The starting design is an 82-residue minibinder that rests two helices against a laminin EGF-like domain of mouse Stabilin-1.

Target sequence: INCHACPGGPRSPCSDHGVCLDGIRGSGQCNCHPGFAGTACELCAPGAFGPQCQACRCTQHGRCDE

Starting design: SRRRRLIEEAAERWAAWFANVFELEHGRPLSPEEVRTFREELAANSGDEEALRRIYLGPSGSERDARIFARPFHEYVAALLS

On binder helix 1, R13 and W14 lie against target P34, W14 also meets H33, V21 covers target V19, and L24 and E25 touch target L21. Binder W17 contacts target V19, C32, H33 and P34 and hydrogen-bonds to the backbone of N31 and C32. From helix 4, I68, P72, Y76 and A79 together reach target V19, H33, Q52 and Q54.

Every structure and binding effect described here is computed, not measured.

## Round 1

What does W14F do to the starting design?

Prediction: Expected affinity stays about level, so the start remains the working design. The smaller ring keeps target P34 but loses H33, suggesting that this second contact is dispensable.

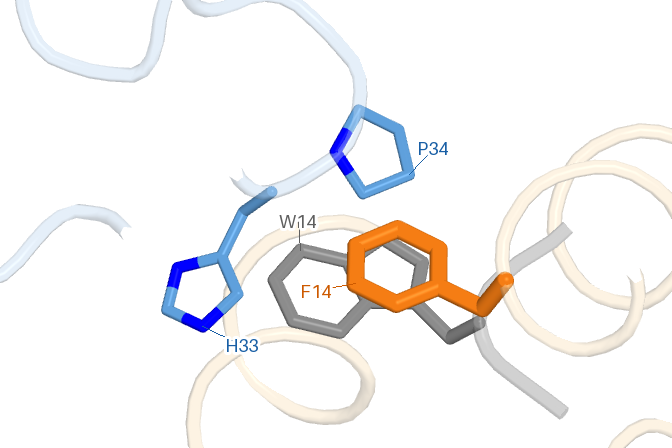
W14F beside target H33 and P34, with the old side chain gray, the new one orange and target residues blue. Only one of the repeated predictions is pictured each time, with dashes for its possible hydrogen bonds; a bond that most other predictions lack is treated as absent in the text.

## Round 2

How does R2D+W17Y+P72Q fare?

Prediction: The modelled interaction is about as strong, and the mutations are dropped. In a shifted pose, binder Y17 retains tryptophan's packing partners and hydrogen-bonds to the backbone of target V19 and N31. Binder Q72 bonds to the backbone of target D16, I68 loses its contacts, and position 2 still has no stable partner.

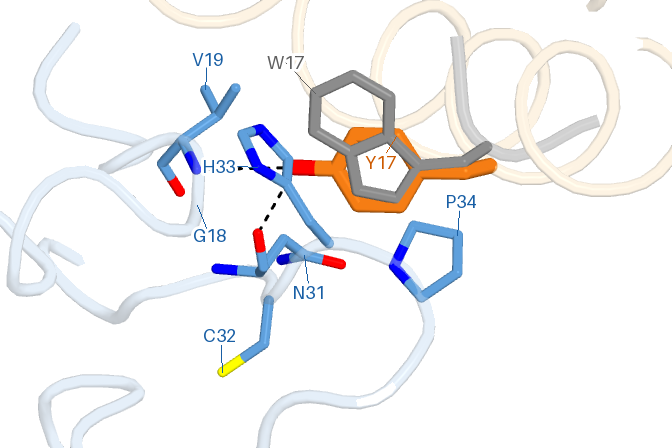
W17Y among target V19, N31, C32, H33 and P34.

## Round 3

What follows from S82Q at the binder's C-terminus?

Prediction: Computed affinity hardly moves, and serine stays. Where serine only grazes target R57, glutamine hydrogen-bonds to it, though through its backbone, which needs no particular side chain.

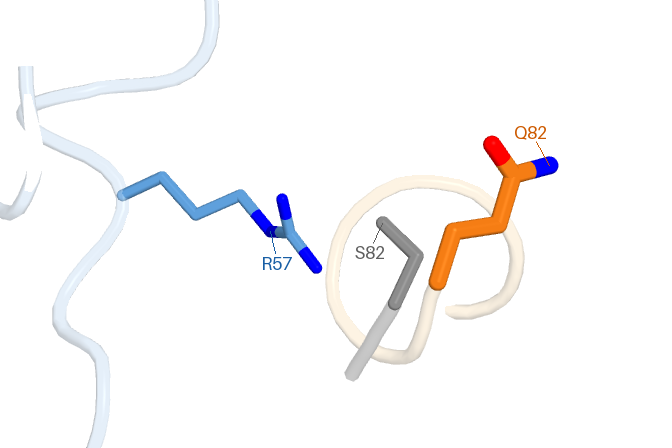
S82Q near target R57.

## Round 4

How does L24Q affect binding?

Prediction: Little change is expected, so leucine remains. Glutamine still touches target L21 and adds a hydrogen bond to N31, perhaps offset by binder W17 and I68 each losing one.

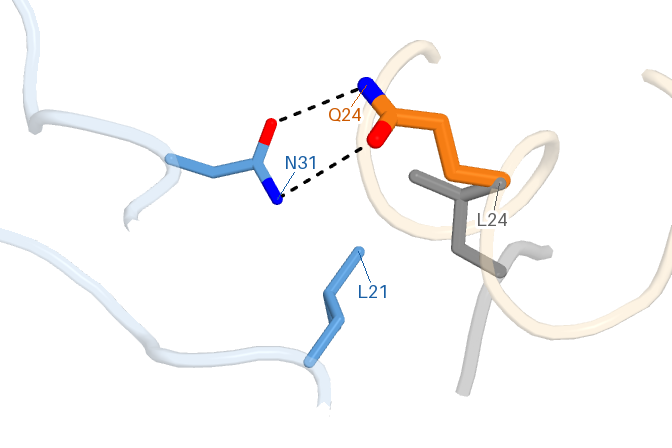
L24Q with target L21 and N31.

## Round 5

What comes of R13M+E25Q+E75L?

Prediction: The combination is expected to enhance affinity and becomes the working design. Binder M13 and Q25 keep target P34 and L21 respectively, L75 brushes target Q52 but no longer Q54, and binder F69 gains target V19. Shedding charges beside uncharged target residues may ease burial, but no single mutation can be credited.

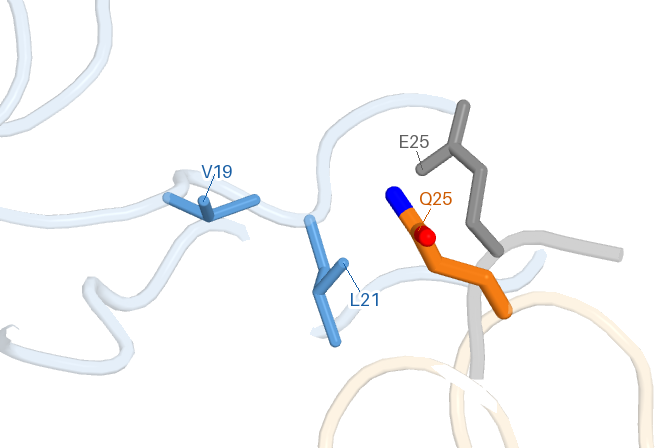
E25Q near target V19 and L21.

## Round 6

What is the effect of P72S in helix 4?

Prediction: The modelled interaction gets stronger, and the mutation carries forward. Proline rests on target H33, whereas serine only skims D16, H33 and Q52. Binder D65 takes over from F69 against target V19, and binder I68 reaches target D16. Removing a proline may let the helix settle more comfortably.

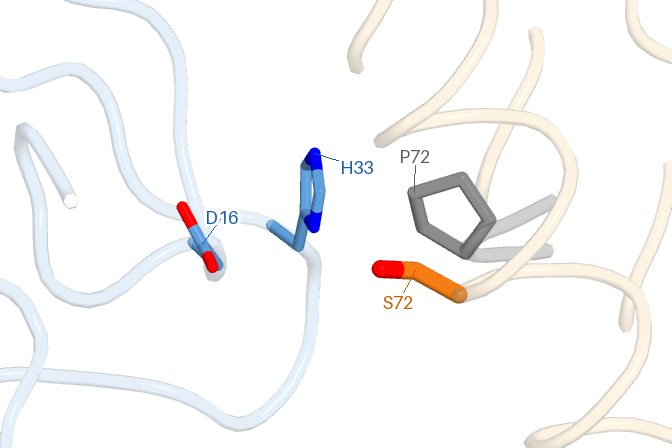
P72S beside target D16 and H33.

## Round 7

How does W17M+L75H+Y76H compare with the working design?

Prediction: It is a far poorer predicted binder and is discarded. The replaced residues contact target V19, C32 through P34, Q52 and Q54, and no reliable binding arrangement emerges afterwards. Losing tryptophan's ring and hydrogen bond is a plausible cause, though the histidines may contribute.

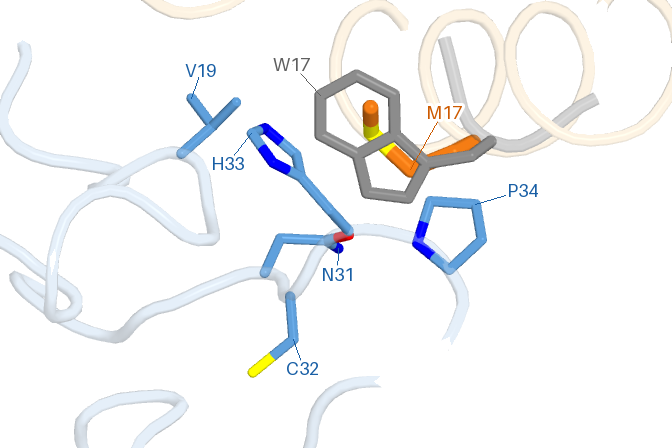
W17M with target V19, N31, C32, H33 and P34.

## Round 8

What happens with H74Y?

Prediction: Modelled binding is much the same, and histidine stays. Neither residue at this helix 4 position engages the target steadily. A new salt bridge elsewhere, from binder R2 to target D65, brings no net benefit.

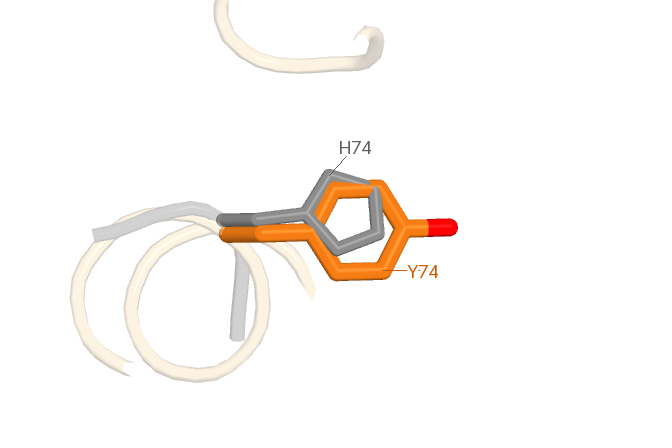
H74Y, with no target residue close enough to draw.

## Round 9

What does S46A do in a binder loop?

Prediction: Expected affinity is essentially unchanged, so the mutation is set aside. Position 46 has no lasting target contact either way. Elsewhere, binder R64 gains a salt bridge to target D16, while binder A79 and L80 lose some packing.

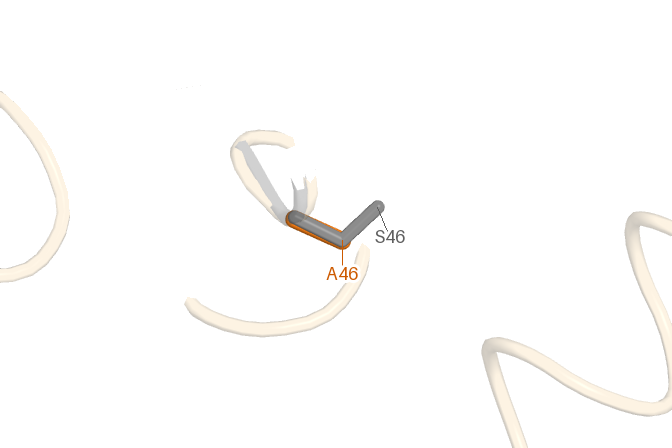
S46A, with no target residue within drawing range.

## Round 10

How does the interface respond to Y76R?

Prediction: The result is a comparable predicted binder, and tyrosine is retained. Arginine still lies against target Q54, trading a hydrogen bond to it for bonds to the backbone of target P34 and Q52. Either long side chain seems to serve.

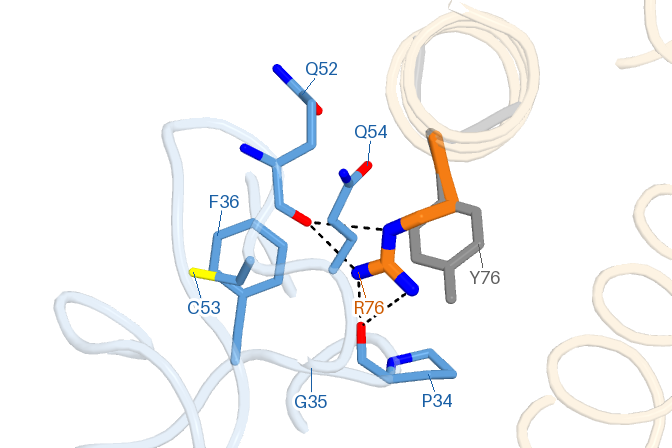
Y76R among target P34, G35, F36, Q52, C53 and Q54.

## Round 11

What does W17F do on its own?

Prediction: It is expected to reduce affinity sharply and is rejected. The binder can no longer be placed with confidence, so its new contacts are unknown. Phenylalanine is aromatic but cannot donate tryptophan's hydrogen bond to the backbone of target C32. Tyrosine's hydroxyl may explain why round 2 goes differently, although other mutations accompany it there.

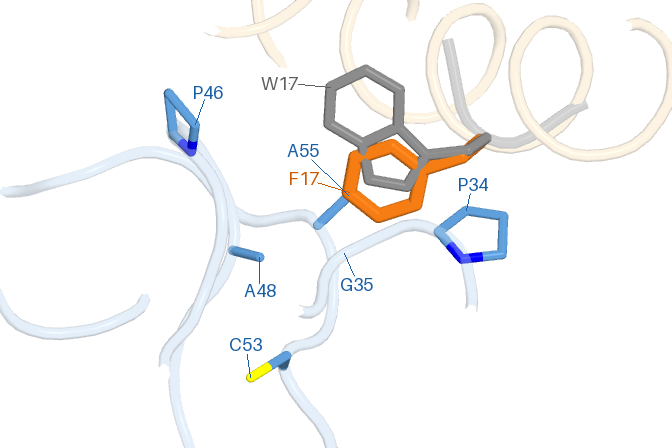
W17F with the old binder laid onto the new pose, showing target P34, G35, P46, A48, C53 and A55.

## Round 12

Where does E12R+M13R+I68T lead?

Prediction: The modelled interaction holds steady, as does the working design. Binder position 12 remains without a firm partner, R13 touches target P34 as methionine does, and binder T68 preserves isoleucine's contact with target D16.

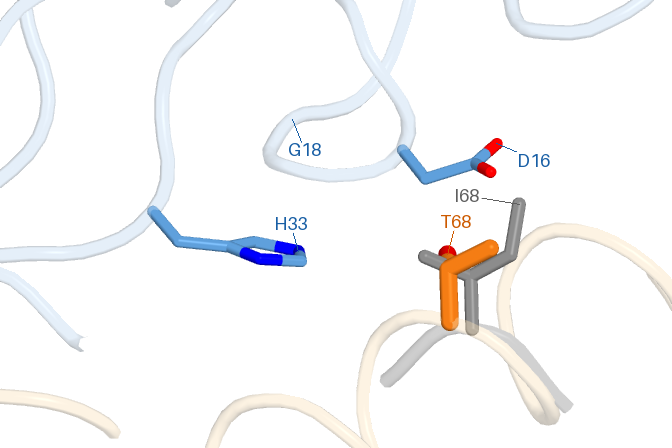
I68T near target D16, G18 and H33.

## Round 13

How does W17H turn out?

Prediction: The modelled interaction gets weaker, so tryptophan stays. Histidine keeps target H33, P34 and the bond to the C32 backbone, and adds a bond to N31, but stops packing against V19 and C32. Binder M13, D65 and L75 also lose contacts. Hydrogen bonding apparently cannot make up for the smaller ring.

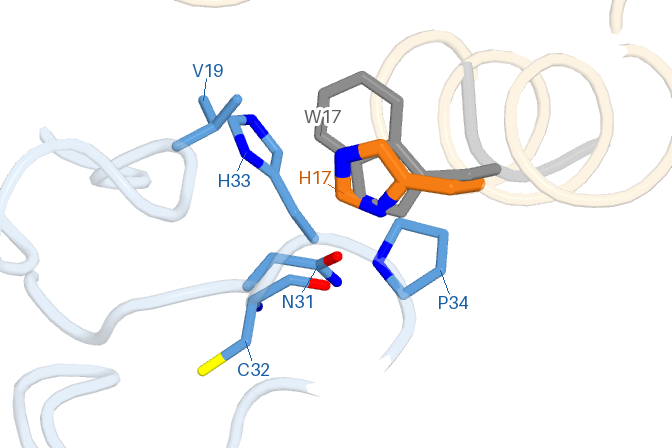
W17H among target V19, N31, C32, H33 and P34.

## Round 14

What results from A70G in helix 4?

Prediction: This is a better predicted binder and becomes the working design. Neither residue contacts the target steadily. Binder R64 gains the salt bridge to target D16, but that also appears without benefit in rounds 9, 10 and 12, so the contacts leave the improvement unexplained.

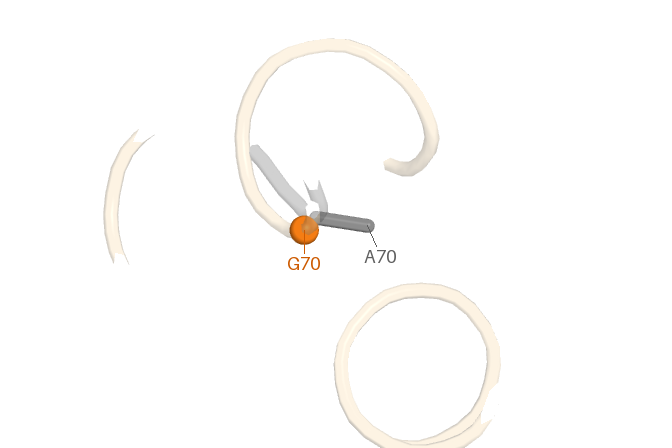
A70G, with no target residue near enough to show.

## Round 15

What is the outcome of L6E+V21S+S82E?

Prediction: Computed affinity falls steeply, and the set is discarded. Beforehand, binder L6 and S82 contact target R57, and binder V21 covers target V19 and N31. Afterwards there is no dependable pose. Lost hydrophobic packing may be responsible, but the mutations' effects cannot be separated.

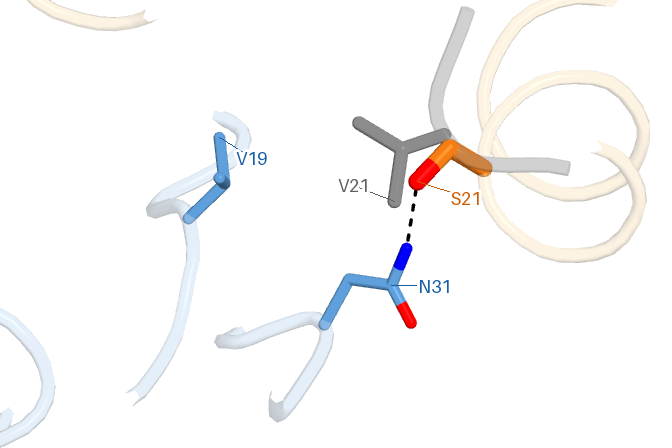
V21S beside target V19 and N31.

## What the target wants

The best design carries R13M+E25Q+A70G+P72S+E75L. It is a far better predicted binder than the start, with an interface modelled at moderate confidence.

Final design: SRRRRLIEEAAEMWAAWFANVFELQHGRPLSPEEVRTFREELAANSGDEEALRRIYLGPSGSERDARIFGRSFHLYVAALLS

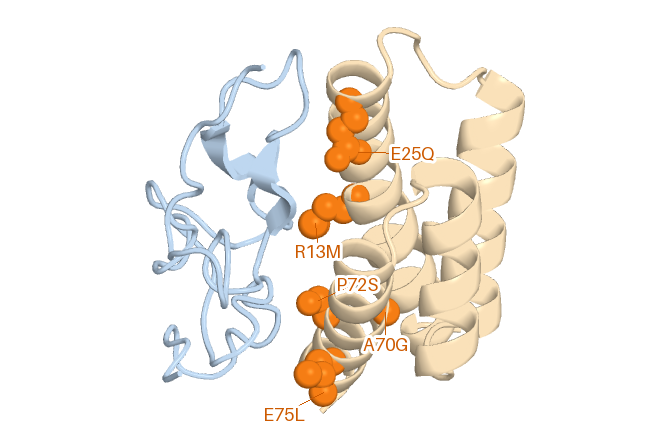
The final complex, with the target pale blue, the binder pale orange and side chains that differ from the start as orange spheres.

Above all, the predictions favor a large aromatic hydrogen-bond donor at binder position 17, spanning target V19, C32, H33 and P34. Tryptophan fits, and tyrosine may too. Mostly nonpolar binder neighbours extend the patch: M13 and W14 on target P34, V21 on target V19, and L24 with neutral Q25 on target L21. Phenylalanine at 14 and glutamine at 24 are tolerated.

On helix 4, the predictions favor serine over proline at 72 and, for unclear reasons, glycine at 70. Binder L75, A79 and a long side chain at 76 meet target Q52 and Q54, while binder R64 pairs with target D16.

They argue against phenylalanine or histidine at 17 and, less certainly, against methionine there or polar replacements for binder L6 and V21. Extra peripheral hydrogen bonds alone offer little predicted gain.